Side-chain replacements in a minibinder against a GNAT family acetyltransferase

The target is an acetyltransferase (GNAT) family protein from Gammaproteobacteria.

Target sequence: MSYIISQSSEKECRLLAELRVVAMQESLEALGRFDPVRARERFLSGFDAATTWTVKVEQELIGFYTYEPKIDHIWIGHLYIHPNYQSTGLGGKLLTELMLRAKQAGFPIRLGALKGSRSNEFYIKHGFKLTHEEEWDNYYEYKNC

Starting minibinder: MEKELILAIFDDDEVIRLYRHDGNLVVEVDDKTLIPLPIRLEKGESDEEIYKKVLEEIRKRRRKRWKQ

Here is the predicted structure of the unmutated complex.
Amino acid sequence: MSYIISQSSEKECRLLAELRVVAMQESLEALGRFDPVRARERFLSGFDAATTWTVKVEQELIGFYTYEPKIDHIWIGHLYIHPNYQSTGLGGKLLTELMLRAKQAGFPIRLGALKGSRSNEFYIKHGFKLTHEEEWDNYYEYKNC
Amino acid sequence: MEKELILAIFDDDEVIRLYRHDGNLVVEVDDKTLIPLPIRLEKGESDEEIYKKVLEEIRKRRRKRWKQ
């Protein structure tokens, strides 16, 4: 099975918003915070095709992430995989690839995870360290040294 | 800085990366840079079409090496 990872186009924005809603639904429902209209609006307002990368299998969009170079770090603003593909090891492969790209660029990676979600353990398992907490999210960093 | 990633492919246990570097297309397989590929990206080509071109060229070079 081959996964193709390429930069997003502007026309994919609404499909990505829907994928994010589907990928987050279980976690947000568990917190009583699932609001798909608000989630779509927040995603659409912040969308930037230049930093967004899609994951496809047999031409089907099944995941995406953002890779956002900042002055002194890489910000991963999104990393989502359709629920039907989450038990395939794809998430770990994607994160490992992003960590390699950041290492080659000489930058640490920073990202956030919804409190109580499985993403927290996923990032810790991959060597990310908690840097701070906010009301709804935990924030992590991976350093290459 | 010089290389611009065009696409990546997770193909079984290999990672294939297509870059644009100084106007040329370069392929990297599992962090081993292959030589510039003599392929052309056509306007309007889908990611699938590009992927197939890249894989075919890699297979061709692997076959040629085994025959020598």

All structures and binding effects described here are computed predictions, and none has been measured.

The first mutant, D31→E + D47→K, is predicted to render the binder far less potent than the starting design, which is the first incumbent. The binder's loop residue D31 only grazes target L100 and Q104, while its helical D47 hydrogen-bonds to target S6. The mutant cannot be placed reliably on the target. A lysine near target K56 might be repelled, but the two replacements cannot be judged separately.

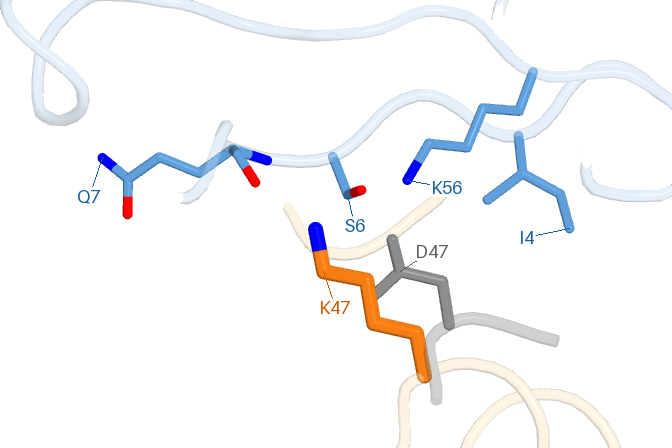
D47→K, with the mutant laid onto the earlier design's pose, shows the old side chain in gray, the new in orange, and target I4, S6, Q7 and K56 in blue. Here and below, any dashes link polar atoms that lie close in one sampled model; only those that persist from model to model count as bonds in the text.

It seems from the prediction that F10→Y is highly unfavorable to binding. F10, on the binder's first strand, makes a backbone hydrogen bond with target Y3 and nestles among target Y3, I5, L90, K93, L94 and E97. With tyrosine, no dependable binding mode emerges. This largely nonpolar pocket probably lacks either room or a partner for the hydroxyl.

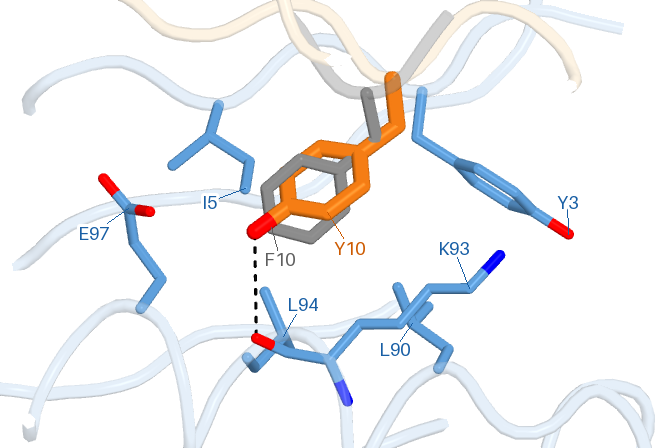
F10→Y is shown with target Y3, I5, L90, K93, L94 and E97.

The modeled complex suggests that D12→W greatly loosens binding. D12 lies in a binder loop, in marginal contact with target M1 and K93, and tryptophan leaves the binder's placement uncertain. So slight a contact does not explain the loss, although the bulky ring may disturb the loop.

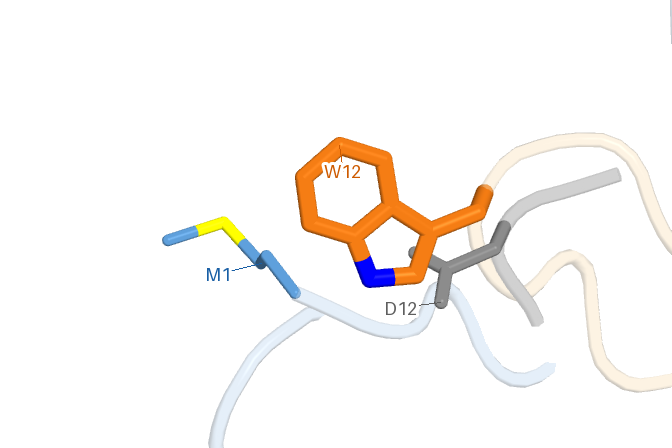
D12→W is shown with target M1.

A8→V may, by prediction, make the binder more potent than the incumbent. Both residues sit on the first strand, pair with the backbone of target I5 and touch its side chain. Valine also reaches target E97, and binder L7 gains contact with target I4. A branched side chain suits a strand and may fill the interface more fully. This mutant becomes the incumbent.

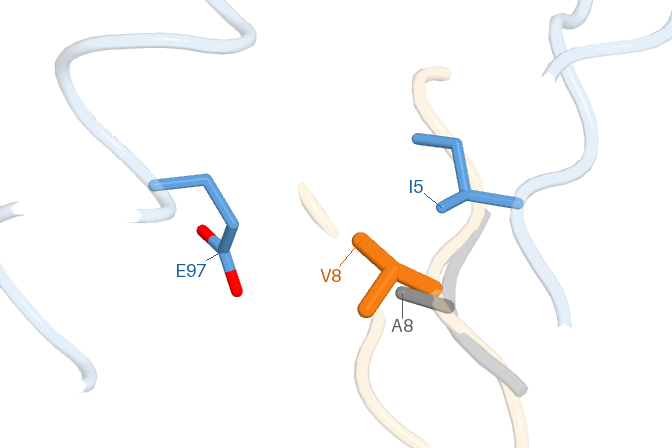
A8→V is shown with target I5 and E97.

Placed in the new incumbent, L7→M appears favorable to computed binding. Leucine at this strand position rests against target I4 and S6, whereas methionine keeps only I4. Elsewhere, binder D47 gains a salt bridge with target K56. The flexible, unbranched chain may let the two proteins settle together more comfortably. M7 is carried forward.

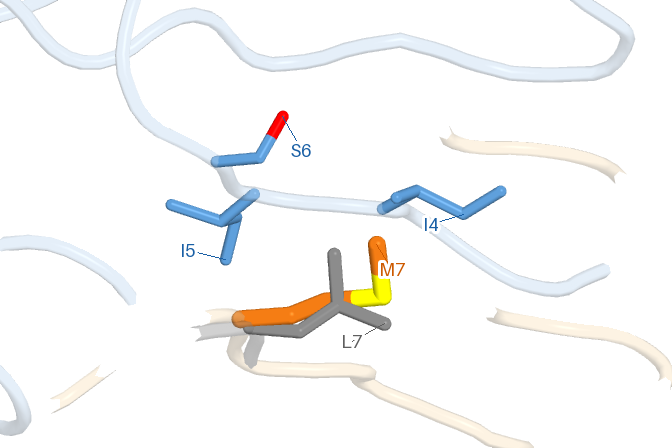
L7→M is shown with target I4, I5 and S6.

The model suggests that I6→L + R17→Q loosens binding. Binder position 6 has only glancing contacts before and after. R17, on the binder's second strand, lies against target E97 and forms a salt bridge with it, which glutamine reduces to a neutral hydrogen bond. Binder F10 gains contact with E97, but the links from binder D47 to target K56 and binder E48 to target Q59 disappear. The lost charge is a plausible cause, though it is not isolated.

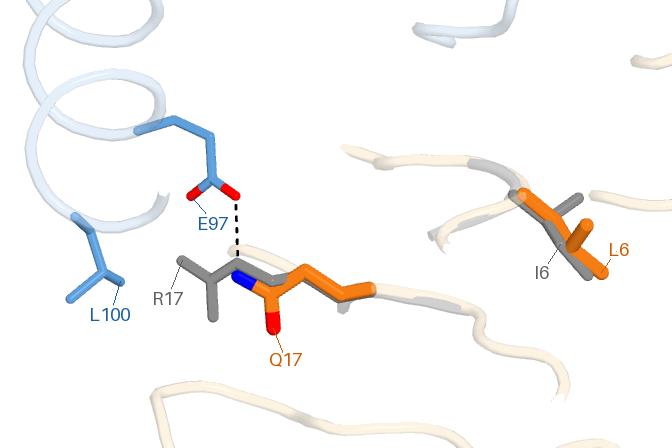
I6→L + R17→Q is shown with target E97 and L100.

M7→F is expected to leave the binder much less potent. Phenylalanine meets target S6 instead of I4. Binder D47 loses its bonds to target S6 and K56, and binder Y51 loses its hydrogen bond to target S2. The rigid ring, unlike leucine or methionine, may push the binder's helix out of position.

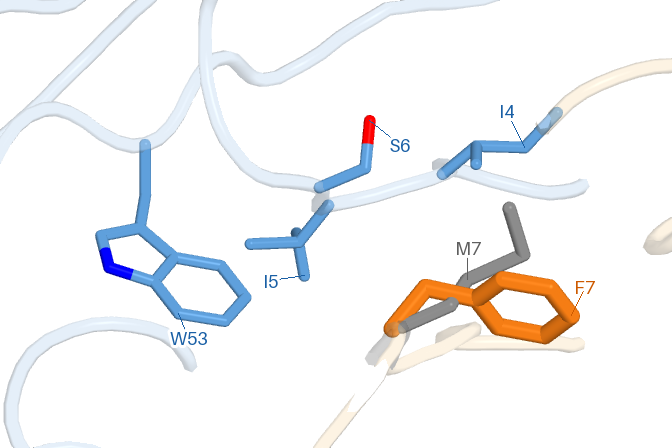
M7→F is shown with target I4, I5, S6 and W53.

It seems that I6→V + R17→A is unfavorable to predicted binding. Binder position 6 again only brushes the target, while alanine at 17 gives up target E97 entirely. The hydrogen bond from binder Y51 to target S2 also goes, and new contacts from binder F10 to target E97 and binder D31 to target L100 evidently do not compensate. The missing salt bridge is again a suspect.

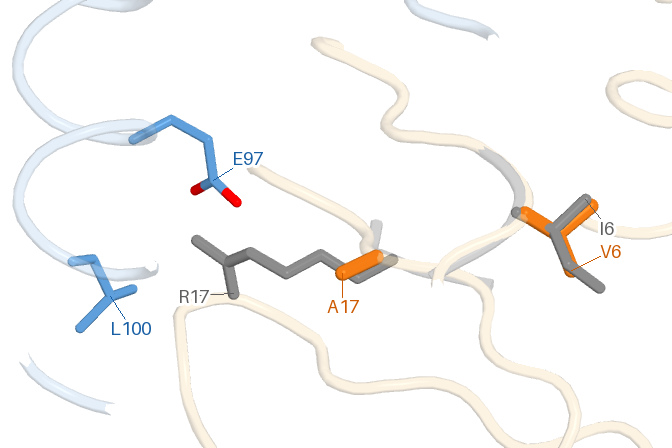
I6→V + R17→A is shown with target E97 and L100.

The modeled complex suggests that the reversion V8→A leaves binding about unchanged. Alanine loses target E97 but keeps the backbone bond and side-chain contact with target I5. Valine's earlier advantage is not evident now that M7 is present, so touching E97 from here appears dispensable. The incumbent retains V8.

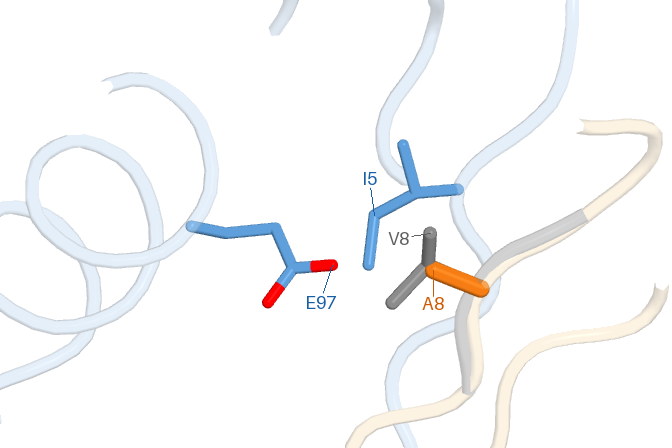
V8→A is shown with target I5 and E97.

D47→S is predicted to leave the binder about as potent as the incumbent. The aspartate's hydrogen bond to target S6 and salt bridge with K56 give way to faint contacts with those residues and target I4. These polar bonds may be worth little, perhaps because water competes for them, which also cautions against crediting the benefit of L7→M to that salt bridge. D47 stays.

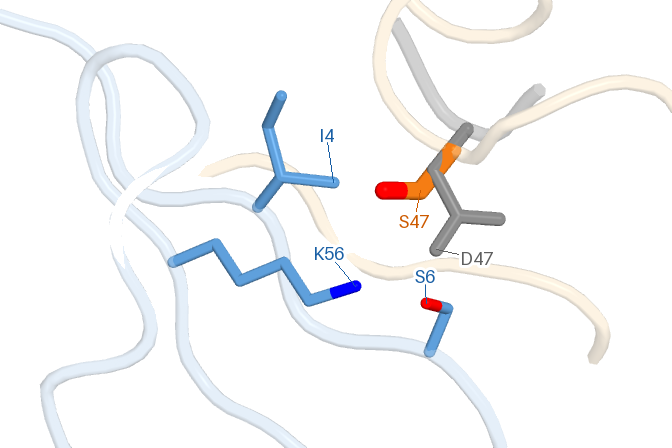
D47→S is shown with target I4, S6 and K56.

In the calculation, D12→L seems inconsequential for binding. Leucine skims target M1 and K93 just as aspartate does. The loop apparently needs no charge here and accepts a medium-sized nonpolar group, though tryptophan fared badly in the starting design. The replacement is not kept.

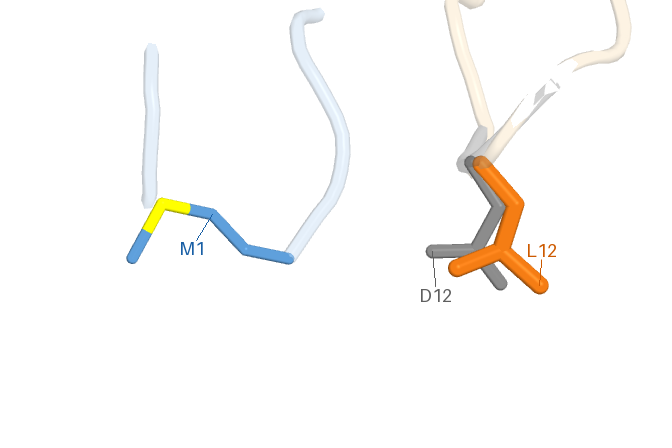
D12→L is shown with target M1.

The model suggests that K32→S + Y51→A tightens binding. Binder loop position 32 has no lasting target contact in either form. On the binder's helix, Y51 hydrogen-bonds to target S2 and lies against S2 and I4, whereas alanine keeps only the contact with I4. The contacts alone do not explain a gain. Removing the ring may relieve crowding, but S32 could contribute indirectly, so the credit belongs to the pair. Both enter the incumbent.

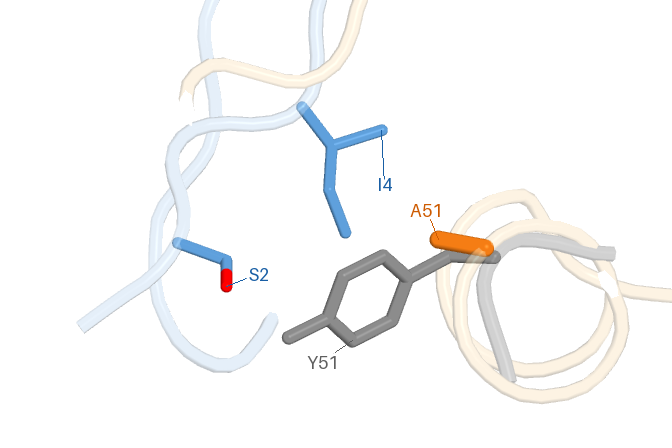
Y51→A is shown with target S2 and I4.

V8→K may render the binder less potent, according to the prediction. Lysine retains the contacts with target I5 and E97 and adds a hydrogen bond to target Y65 and a salt bridge with E97. Binder F10 also gains E97, while binder L5 loses contact with target R101. Confining a long, charged side chain where alanine and valine fit probably costs more than the new bonds return.

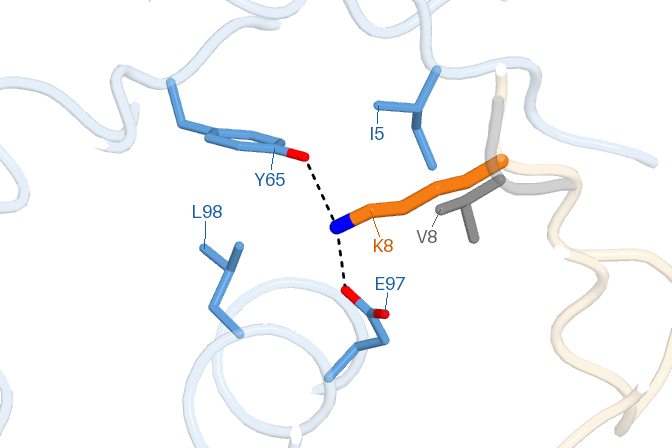
V8→K is shown with target I5, Y65, E97 and L98.

It seems that D11→H + V15→T is inconsequential for modeled binding. Histidine at the end of the binder's first strand preserves the hydrogen bond to target S2. On the second strand, valine grazes target E97, and threonine grazes both K93 and E97. The interface is hardly altered, and the incumbent stands.

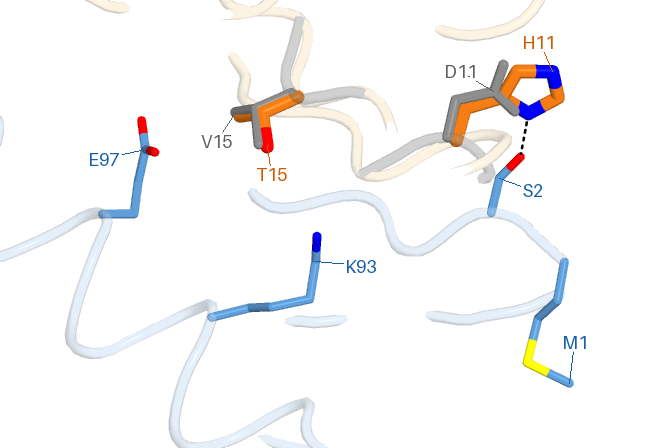
D11→H + V15→T is shown with target M1, S2, K93 and E97.

The modeled complex suggests that R59→A does not appreciably change binding. Neither residue at this position of the binder's helix makes a persistent target contact, so there is little to lose or gain. R59 is retained.

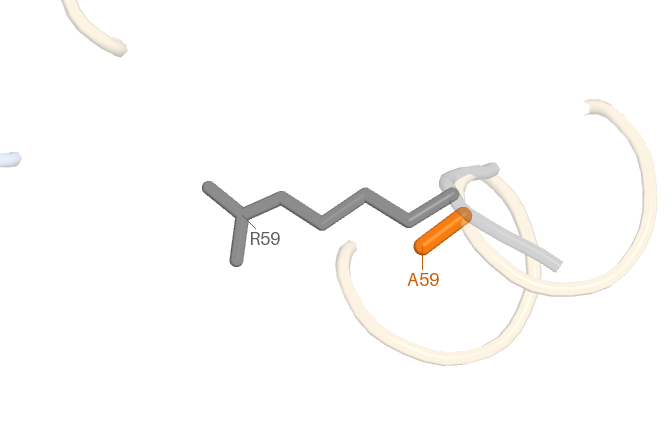
R59→A is shown, with no target residue near enough to draw.

D11→H alone is expected to leave the binder about equally potent. The hydrogen bond to target S2 again survives, suggesting that it does not require a negative charge. This also implies that V15→T had little effect in the earlier pair. D11 remains.

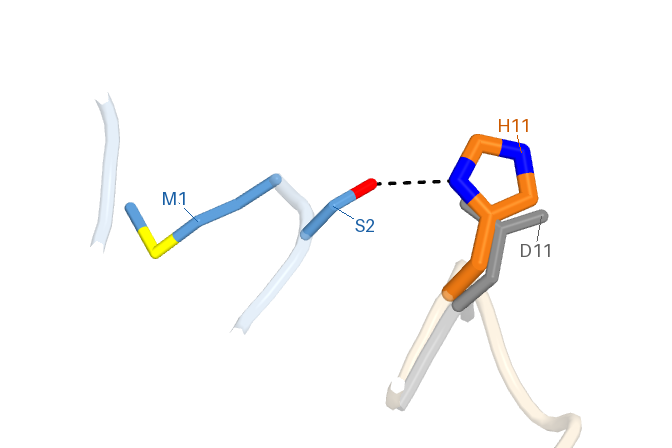
D11→H is shown with target M1 and S2.

R17→H + V27→I appears unfavorable to predicted binding. Histidine still touches target E97 and hydrogen-bonds to it, but the salt bridge is gone. Position 27, on the binder's third strand, stays clear of the target as either residue. Every mutant that replaces R17 thus fares worse, which points to the value of its charge, although each carries a second replacement.

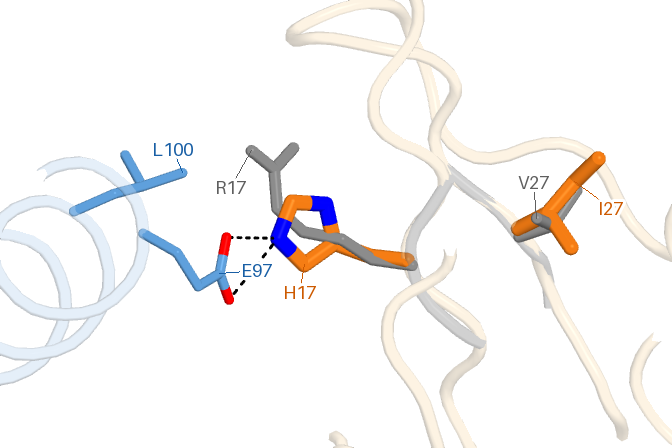
R17→H + V27→I is shown with target E97 and L100.

The model suggests that D12→G leaves binding essentially as it is. The aspartate's slight contacts with target M1 and K93 give way to a hydrogen bond from the glycine backbone to K93. Added loop flexibility may offset that bond, and the incumbent keeps D12.

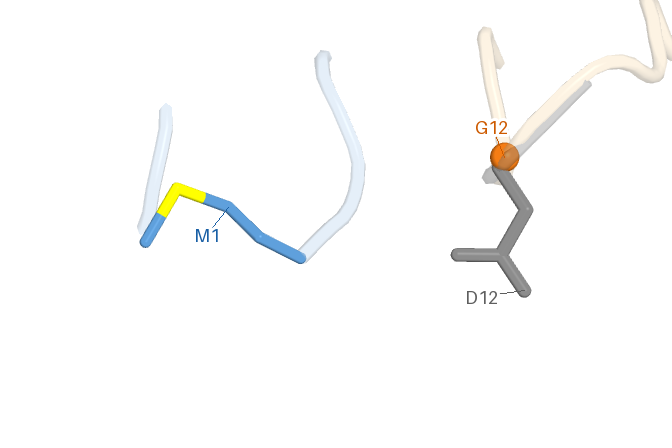
D12→G is shown with target M1.

R65→Y is predicted to leave the binder about as potent as before. Near the end of the binder's helix, neither arginine nor tyrosine engages the target consistently. The replacement is not adopted.

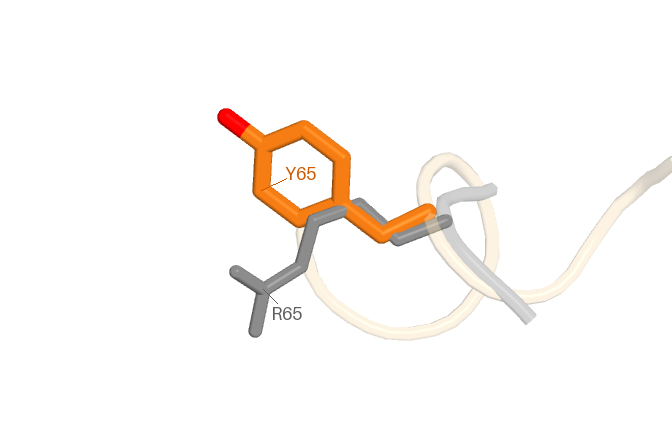
R65→Y is shown, with no target residue near enough to draw.

The best design overall is therefore the incumbent carrying L7→M + A8→V + K32→S + Y51→A. It is predicted to bind far better than the starting design, and its interface is modeled with confidence.

Final minibinder: MEKELIMVIFDDDEVIRLYRHDGNLVVEVDDSTLIPLPIRLEKGESDEEIAKKVLEEIRKRRRKRWKQ

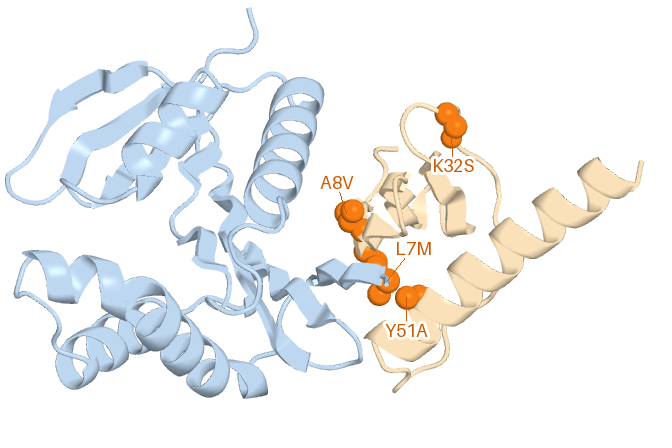
The whole final complex is shown with the target in pale blue, the binder in pale orange, and the side chains that differ from the start as orange spheres.

Against this target, the predictions favor a binder strand that pairs with the backbone of target Y3 and I5 through positions 10 and 8. They favor phenylalanine at 10, in the pocket lined by target Y3, I5, L90, K93 and L94, a small nonpolar residue at 8, and methionine at 7 against target I4. Arginine at 17, opposite target E97, appears worth keeping, and binder L5, never replaced here, adds contact with target W53 and R101. Alanine at 51, beside target I4, is favored together with serine at 32.

The predictions are more permissive at binder position 11, where aspartate or histidine can bond to target S2, and at 47, where serine does about as well as aspartate. They disfavor tyrosine at 10, phenylalanine at 7, lysine at 8 and tryptophan at 12, and, less certainly, loss of the positive charge at 17 or the pairing of lysine at 47 with glutamate at 31. Overall, they favor a close steric fit along the paired strands over additional polar bonds.